The target is the Activator of Hsp90 ATPase homologue 1/2-like C-terminal domain-containing protein, from bacteria.

Target, numbered sequentially along the chain: MAGPVSDEAVRSATGRDWEGWFGILAAAETGSEWSHRRLVELLKAGHVDTVSAWWRQMIVTRYEQHVGRRRAGQTLDTGFQVGVRRTLDAPVTEAWEALLAPGGLAAWLGADLEIEEGAHYGDPGGAHGQVRVVVPGDRLRLTWQPGDWPRASTLQVRVSSAGERRSVVSFHHEHLPDEAAREAMRTRWRSALDALADAAAG

Starting nanobody, numbered the same way: EVQLVESGGGQVETGGSLRLSCQASGSTSSIYSMAWFRQRPGKEREFVATISIKGGSTTYGSSVKGRFTISRDNAKSTVYLQMNSLKPEDTAVYYCYAFWKYGTSWGQGTQVTVSS

Modelled complex:
Amino acid sequence: MAGPVSDEAVRSATGRDWEGWFGILAAAETGSEWSHRRLVELLKAGHVDTVSAWWRQMIVTRYEQHVGRRRAGQTLDTGFQVGVRRTLDAPVTEAWEALLAPGGLAAWLGADLEIEEGAHYGDPGGAHGQVRVVVPGDRLRLTWQPGDWPRASTLQVRVSSAGERRSVVSFHHEHLPDEAAREAMRTRWRSALDALADAAAG
Amino acid sequence: EVQLVESGGGQVETGGSLRLSCQASGSTSSIYSMAWFRQRPGKEREFVATISIKGGSTTYGSSVKGRFTISRDNAKSTVYLQMNSLKPEDTAVYYCYAFWKYGTSWGQGTQVTVSS
């Protein structure tokens, strides 16, 4: 039987869904990476009468895949995603203004942008999308689609305080098609944030 | 990868004109937009103009609007900045910038000096 074991199947067999088991294992290792054997022994010690040896192996293996120890993969909920951030030497209000000024938009988006939910931006043959959420001084959520991608992704841009004179601009790019796209977008958005910081400082 | 080379800088008198060029090389089909920024002596880098490569739309900084024109020649992978009615305040190093599919790139800059 190919394919991933469902939440219903693991719940029926073991009394918990995948999220429940992942929580138990994550809490036990508390940020330290335990061996496969040690994680299996944890389940055996705590659950010998309710979880078979086969299920203990499956639970630990699936957990290791979930946290990236066995194979790189997508998250269960949202597909591939990436986050980058950069500190600016400006308070939140000034950082927000710089982000949306023509020079800022040229640096990080490569397009002009009307700040209104539903507005379209960019060129369909290049990078383009639509404004989904605007919370002034806080965050902007866009769809973002290069012309050669079959569907749109989601980019959220957020400004938060890092003290009275400093702020952090954070990009979170979600719904990416694969790991190669995730790594390419990490590099791209990092470069864009560096360019924004250079333009904002200048 | 995208590399940028600026040219066309030099000295000119107040009221004169110059035309800057920025030639892109490498993965030029992946470029979404190109822009000019400048850095005046003792000042922070500031936005001058940008152009969308595919659609051709342009935006200008307030200090240069009406005097400067950005344009493109996609066959040559080149963007131009026509600078008219130059003022001493336009004296700066002018940098080309590209926003492209896998990153961003800066040129090395070209000096423009506007004499009184």

Every structure and every outcome here is computed; nobody has measured binding for any of these designs.

The first candidate combines G55D + F99W + W100S. In the starting design, Gly55 in CDR2 just grazes the target's Asp123. In CDR3, Phe99 lies against Trp108, Leu109, Gly110 and Arg188, while Trp100 has a marginal contact with Arg188. Seemingly, the triple variant's predicted affinity for the target, compared with that of the incumbent, is far lower. The model finds no dependable placement, so there are no new contacts to read. One possible factor is charge, since Asp55 would bring a second negative group near Asp123. The starting design stays the incumbent.

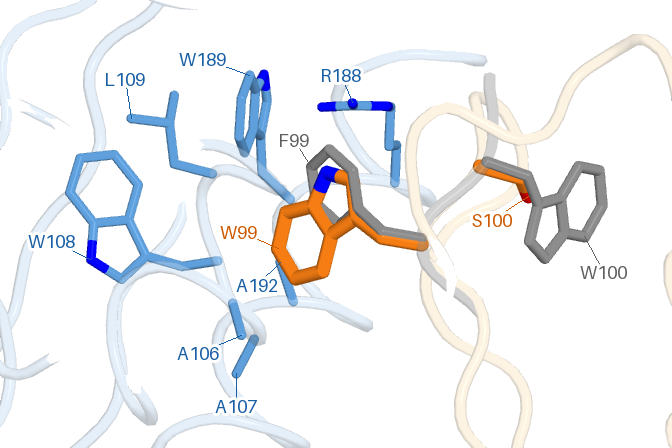
Close-up of F99W and W100S, the variant laid onto the earlier design's pose, with old side chains gray, new ones orange and target residues, including Trp108, Leu109 and Arg188, blue. In every panel, a dashed line is a polar contact in that particular model; the text counts only contacts that most of the models share.

Next comes S33N + S57R + F99L + T104S. Ser33 in CDR1 hydrogen-bonds to the backbone of Gly110, Phe99 has the contacts already described, and Thr104 in CDR3 hydrogen-bonds to the backbone of Ser191 and touches Ala192. Ser57 in CDR2 has no steady contact. Entry for this variant, on computed evidence: improved binder. Asn33 now hydrogen-bonds to the backbone of Ala106 and rests on Gly110. Leu99 keeps Trp108, Leu109 and Arg188 but gives up Gly110, Ser104 retains only a faint touch on Ser191, and Arg57 finds no steady partner. Leucine may suit this patch by staying greasy with less bulk, though the four edits can't be separated. This design becomes the incumbent.

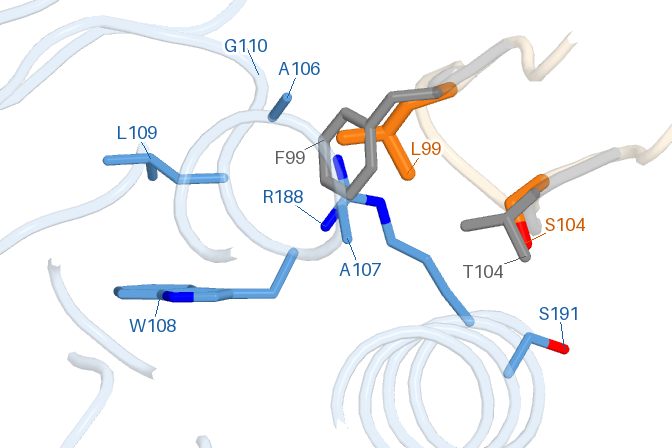
Close-up of F99L and T104S, with target residues including Trp108, Leu109, Arg188 and Ser191.

The following candidate carries T50N + Y97M + L99P + G103R. Thr50 in CDR2 sits against Ala106. Tyr97 in CDR3 hydrogen-bonds to the backbone of Ala107 and covers Ala107 and Ala195. Leu99 is as above, and Gly103 lightly meets Arg188. Honestly, the quadruple mutant looks like a big step backward in the predictions. No trustworthy pose emerges. Arg103 would set a positive charge beside the target's Arg188, a plausible part of the problem. The incumbent is unchanged.

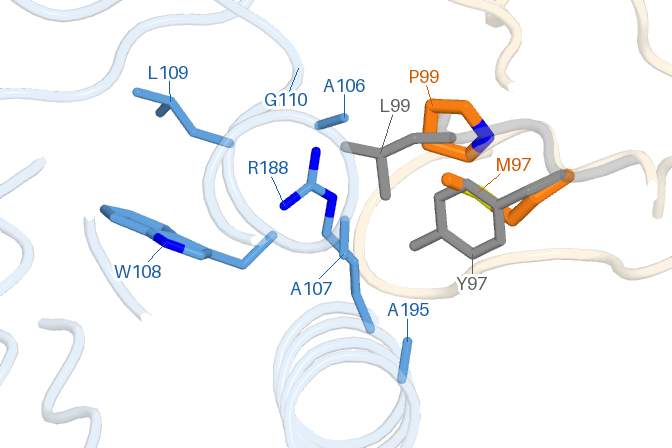
Close-up of L99P and Y97M, the variant laid onto the earlier design's pose, with target residues including Ala107, Trp108, Leu109 and Ala195.

Y32R + Y97R + L99A + G103P comes next. Tyr32 in CDR1 lies against Gly126 and Ala127; the other three positions keep the roles just given. Judged against the incumbent, this variant's modelled hold on the target is much looser, and its binding position can't be settled. Two arginines replace aromatic rings that rest largely on small, uncharged residues, which likely costs favorable contact. The incumbent stands.

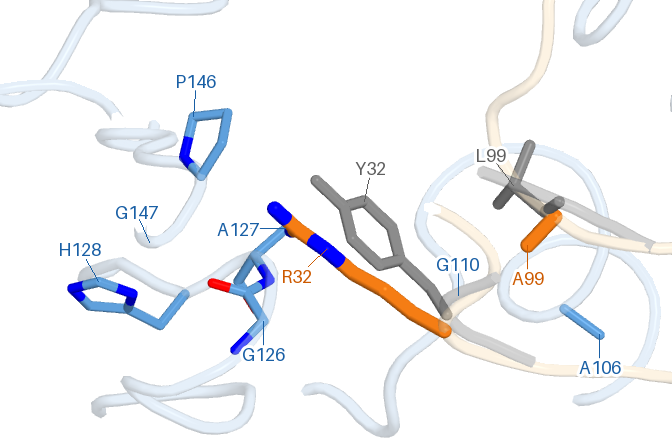
Close-up of Y32R and L99A, the variant laid onto the earlier design's pose, with target residues including Gly126, Ala127 and Pro146.

A smaller candidate pairs Y97F + S104R. Tyr97 has its hydrogen bond to the backbone of Ala107 and its contacts with Ala107 and Ala195; Ser104 only brushes Ser191. When the pair is introduced into the incumbent, predicted binding to the target declines sharply, with no reliable pose. Phenylalanine keeps the ring but lacks the hydroxyl, so the hydrogen bond would go. Arg104 is also much larger than serine, and either change could be to blame. The incumbent is kept.

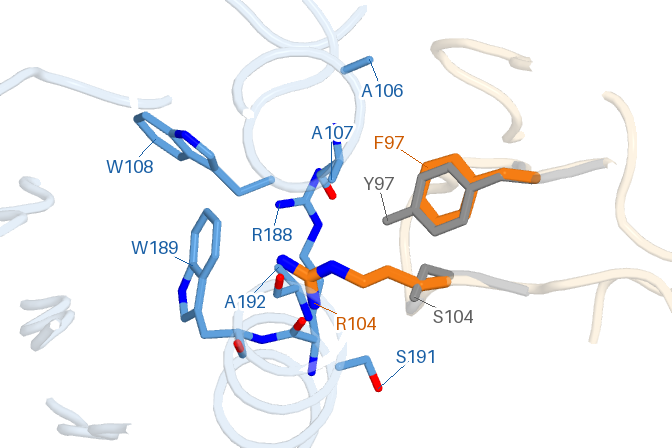
Close-up of S104R and Y97F, the variant laid onto the earlier design's pose, with target residues including Ala107, Ser191 and Ala192.

Now Y32L + Y102L. Tyr32 touches Gly126 and Ala127, and Tyr102 in CDR3 covers Ala184 and Met185. The computed grip of this variant on the target loosens greatly, and the model can't place it with any assurance. Both edits trade an aromatic ring for a smaller aliphatic chain, so lost contact area is a reasonable suspicion. The incumbent remains.

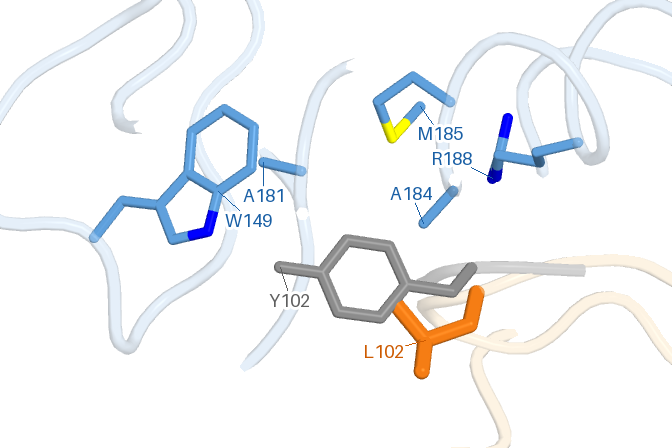
Close-up of Y102L, the variant laid onto the earlier design's pose, with target residues including Ala184, Met185 and Arg188.

K54A + Y97L + L99Y + Y102V spans two loops. Lys54 in CDR2 makes light contact with Asp123 and Gly125. Tyr97 binds at Ala107 and Ala195, Leu99 at Trp108, Leu109 and Arg188, and Tyr102 at Ala184 and Met185. Seemingly, the variant's predicted affinity, compared with that of the incumbent, is far lower, and no firm pose supports it. K54A removes a positive charge near the acidic Asp123, while two tyrosines lose their rings; the share owed to each is unknown. Nothing is carried forward.

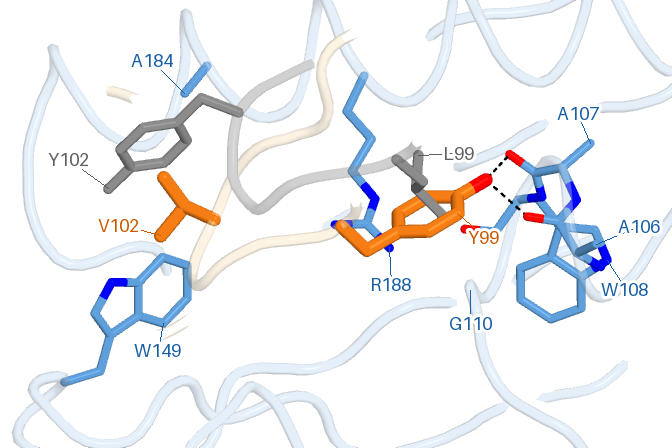
Close-up of L99Y and Y102V, with target residues including Trp108, Gly110, Ala184 and Arg188.

The next candidate is Y32L + N33M + G103Y. Tyr32 rests on Gly126 and Ala127, Asn33 hydrogen-bonds to the backbone of Ala106 and sits on Gly110, and Gly103 skims Arg188. Entry for this variant, as modelled: badly impaired binder. Its pose is too uncertain to list contacts. Methionine can't replace the hydrogen bond that asparagine's amide makes, which may contribute. The incumbent holds its place.

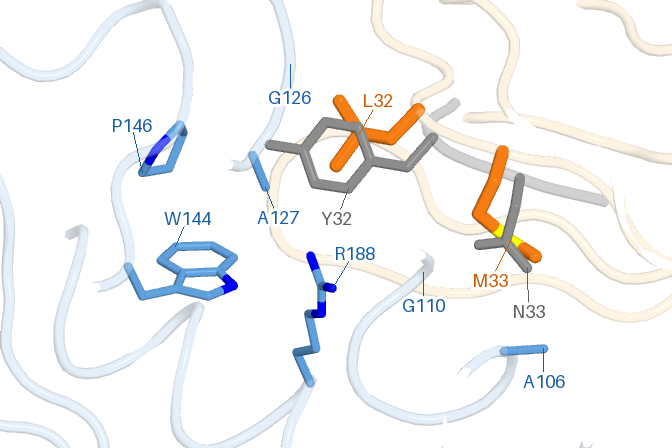
Close-up of Y32L and N33M, with target residues including Ala106, Gly110, Gly126 and Ala127.

Y97K + Y102L returns to two CDR3 tyrosines: Tyr97, bonded to the backbone of Ala107 and lying on Ala107 and Ala195, and Tyr102, against Ala184 and Met185. Honestly, the double mutant looks like a large step backward by prediction, again without a usable pose. Lysine can still form hydrogen bonds but brings a charge in place of a ring, probably a poor trade beside two alanines. The incumbent is retained.

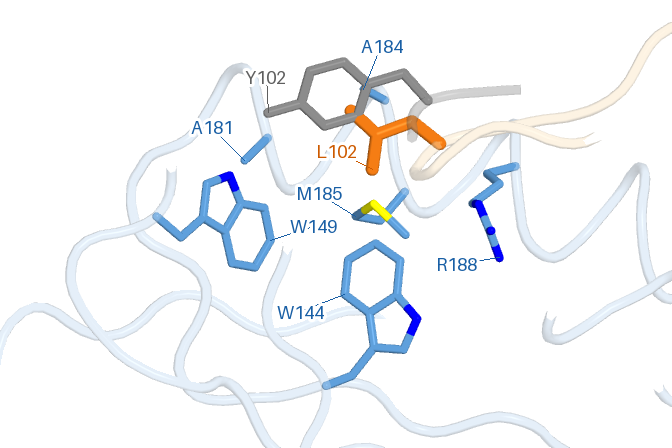
Close-up of Y102L, the variant laid onto the earlier design's pose, with target residues including Ala184, Met185 and Arg188.

G55F + Y97N follows. Gly55 barely reaches Asp123, and Tyr97 has the Ala107 and Ala195 contacts described above. Judged against the incumbent, this variant's expected hold on the target is far looser, and the complex can't be modelled with confidence. Asparagine is polar but much smaller than tyrosine, so it would probably cover less of the alanines; G55F may matter as well. The incumbent carries on.

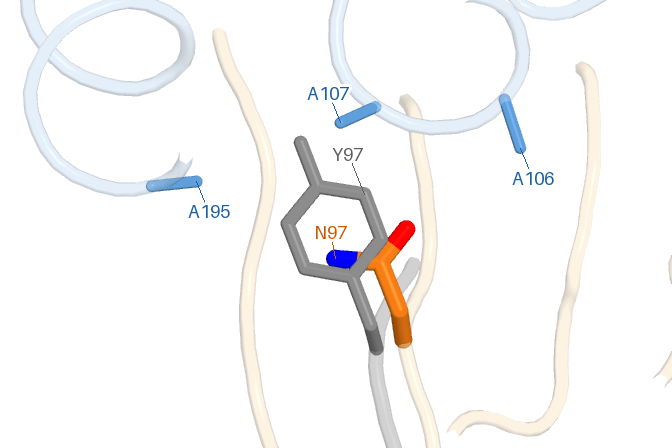
Close-up of Y97N, with target residues Ala106, Ala107 and Ala195.

Then comes S30G + I53L + S104T. Neither Ser30 in CDR1 nor Ile53 in CDR2 has a steady target contact, and Ser104 only lightly meets Ser191. When the three edits are introduced into the incumbent, predicted binding to the target improves. Thr104 now sits against both Ser191 and Ala192, while Leu99 loses its contact with Trp108. Gly30 and Leu53 still touch nothing steadily. Threonine's extra methyl group may help at 104, but the contribution of the other two edits is unclear. This design becomes the incumbent.

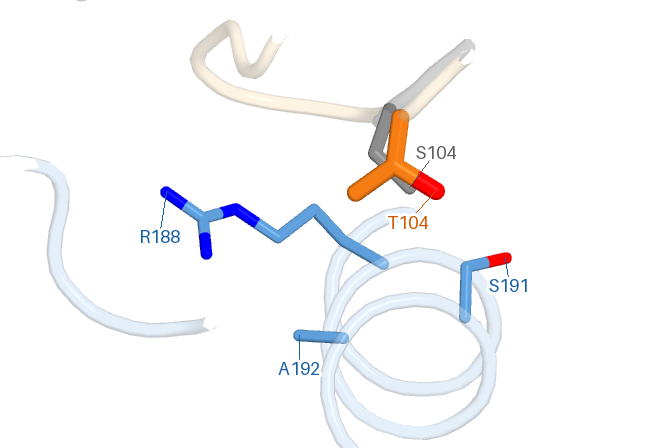
Close-up of S104T, with target residues Arg188, Ser191 and Ala192.

G55S + L99W + W100D is next. Gly55 grazes Asp123, Leu99 now touches Leu109 and Arg188, and Trp100 hydrogen-bonds to Arg188 through its own backbone. The grip of this variant on the target, as computed, loosens greatly, and no placement is dependable. Asp100 would offer a charge opposite to that of Arg188, so simple charge matching doesn't account for the result. Tryptophan's bulk at 99 is one candidate explanation. The incumbent stays.

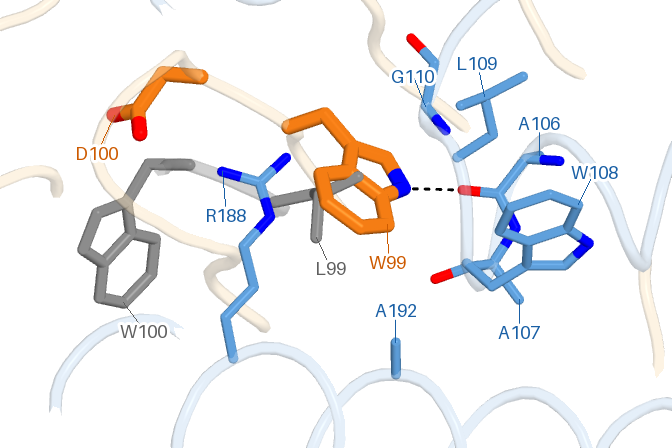
Close-up of L99W and W100D, with target residues including Trp108, Leu109 and Arg188.

Y32I + T50I + Y97P + G103V changes all three CDRs. Tyr32 touches Gly126 and Ala127, Thr50 touches Ala106, Tyr97 holds Ala107 and Ala195, and Gly103 has its slight contact with Arg188. Seemingly, the variant's modelled affinity, compared with that of the incumbent, is far lower, with no settled pose. Proline has neither the ring nor the hydroxyl of Tyr97, a likely loss, but four simultaneous edits prevent a firm assignment. The incumbent is untouched.

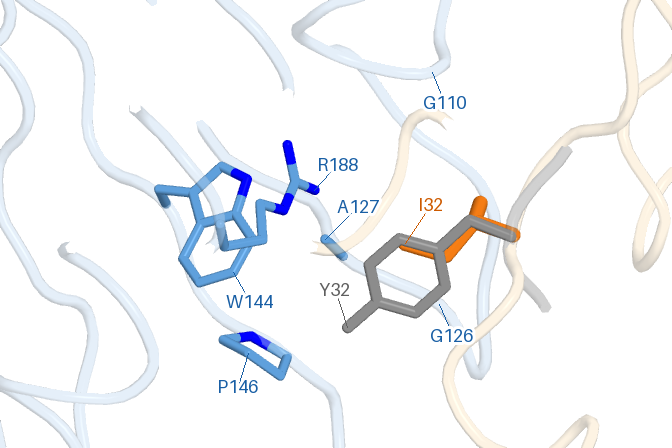
Close-up of Y32I, the variant laid onto the earlier design's pose, with target residues including Gly110, Gly126 and Ala127.

The next pair is L99I + K101I. Leu99 touches Leu109 and Arg188. Lys101, also in CDR3, rests on Pro146, forms a salt bridge with Asp148 and hydrogen-bonds to Arg188 through its backbone. Entry for this variant, by prediction: improved binder. Ile99 reaches Trp108, Leu109, Gly110 and Arg188. Ile101 keeps Pro146 and the backbone hydrogen bond but gives up the salt bridge. Elsewhere, Tyr32 gains contact with Leu109 and Gly110 and a hydrogen bond to the backbone of Leu109, while Asn33 loses its bond to the backbone of Ala106 and Thr59 loses one to Asp112. The broader greasy contact at 99 may outweigh the lost charge pair, though neither edit is tested alone. This design becomes the incumbent.

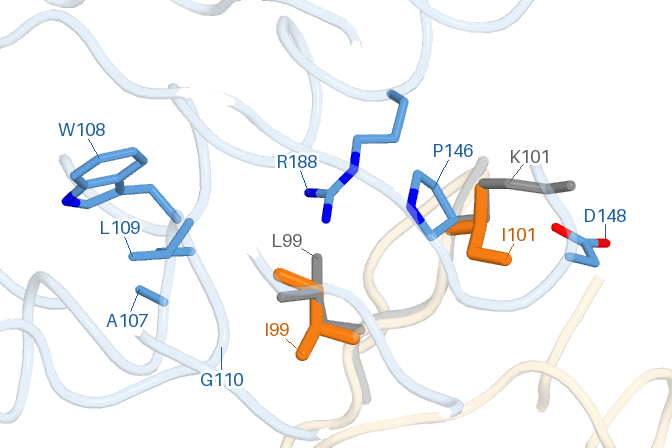
Close-up of L99I and K101I, with target residues including Trp108, Leu109, Pro146, Asp148 and Arg188.

Y32T + T59L comes after it. Tyr32 now contacts Leu109, Gly110, Gly126 and Ala127, with hydrogen bonds to the backbone of Leu109 and to Arg188. Thr59 in CDR2 lies against Pro102. Honestly, the double mutant looks like a large step backward in the modelling. Thr32 keeps only faint contact with Gly110 and Gly126, whereas Leu59 still meets Pro102 and Asn33 gains a hydrogen bond to the backbone of Gly110. The visible loss is at 32, where threonine is far smaller than tyrosine, but T59L can't be cleared entirely. The incumbent remains.

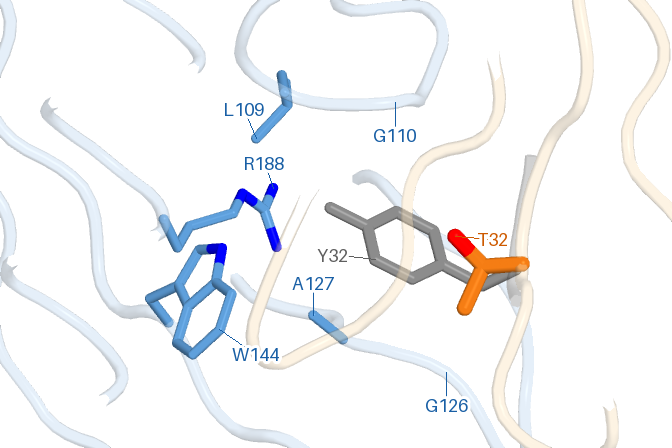
Close-up of Y32T, with target residues including Leu109, Gly110, Gly126 and Arg188.

I101L + Y102L alters neighbors in CDR3. Ile101 rests on Pro146 and hydrogen-bonds to Arg188 through its backbone; Tyr102 covers Ala184 and Met185. Judged against the incumbent, this variant's predicted hold on the target is much looser, and no sound pose is found. Isoleucine and leucine are similar in size and greasiness, so the lost ring at 102 is the more obvious suspect, without being proven. The incumbent is kept.

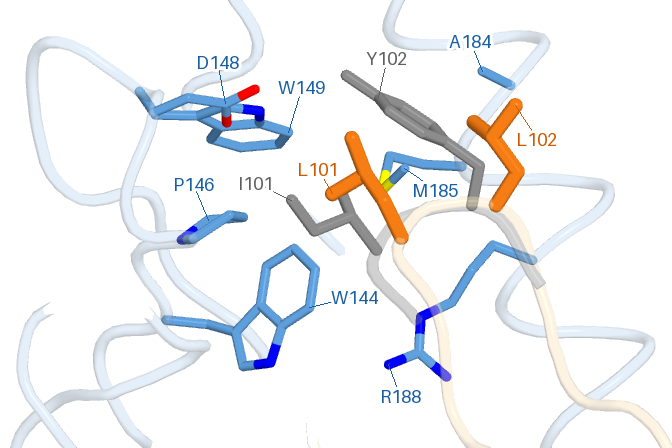
Close-up of I101L and Y102L, the variant laid onto the earlier design's pose, with target residues including Pro146, Ala184, Met185 and Arg188.

Another candidate holds S52N + Y97W + I99F + G103L. Ser52 in CDR2 hydrogen-bonds to Asp123, Tyr97 to the backbone of Ala107, Ile99 spans Trp108 through Gly110 plus Arg188, and Gly103 lightly touches Arg188 and Ser191. When these edits enter the incumbent, computed binding to the target declines sharply, and the pose is unreliable. Three of the four side chains grow in CDR3, so crowding is possible. The incumbent survives.

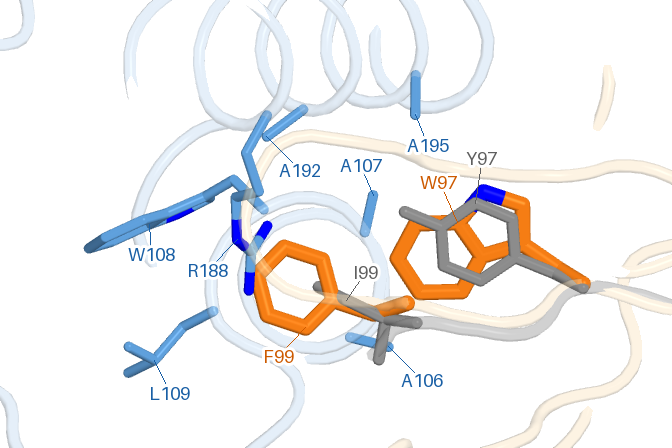
Close-up of I99F and Y97W, the variant laid onto the earlier design's pose, with target residues including Ala107, Trp108, Leu109 and Ala195.

That leaves the L99I + K101I design as the overall best, predicted to be far better than the start. It differs from the start by S30G, S33N, I53L, S57R, F99I and K101I. In its final model, Arg57 forms a salt bridge with Asp123 and a hydrogen bond to the backbone of Gly122.

Final design: EVQLVESGGGQVETGGSLRLSCQASGSTSGIYNMAWFRQRPGKEREFVATISLKGGRTTYGSSVKGRFTISRDNAKSTVYLQMNSLKPEDTAVYYCYAIWIYGTSWGQGTQVTVSS

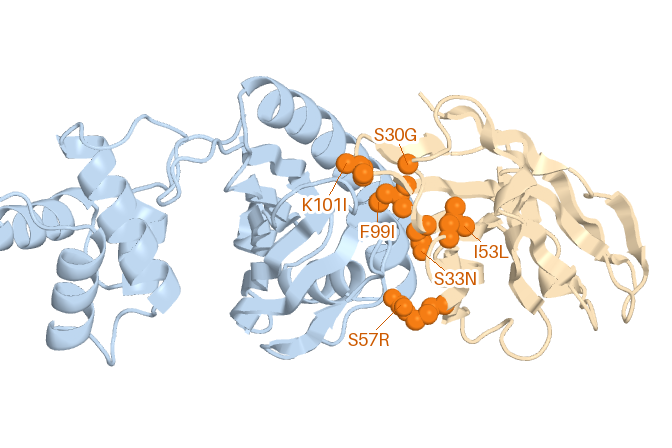
The whole final complex, target pale blue and binder pale orange, with side chains that differ from the start shown as orange spheres.

The predictions favor a binder that keeps tyrosine at 32, 97 and 102. Tyr32 spans Leu109, Gly110, Gly126 and Ala127, Tyr97 combines a ring with a hydrogen bond at Ala107, and Tyr102 covers Ala184 and Met185. Every replacement tried at these positions fares far worse, though always alongside other edits. Position 99 wants a mid-sized aliphatic side chain against Trp108 and Leu109: leucine and isoleucine appear in improved designs, while alanine, proline, tyrosine and tryptophan appear only in poor ones. Phenylalanine serves in the start but fails when brought back in company.

At 101, isoleucine beside Pro146 seems to be a good choice even without lysine's salt bridge. A small hydroxyl side chain suits 104, where serine and threonine both occur in improved designs and arginine does not. Near Asp123, the models favor Ser52 and a positive charge at 57, and they give no support for replacing Gly55. Gly103, close to Arg188, is also best left alone: arginine, proline, tyrosine, valine and leucine all accompany large losses. Because edits came in groups, these are leanings to test one at a time, not settled rules.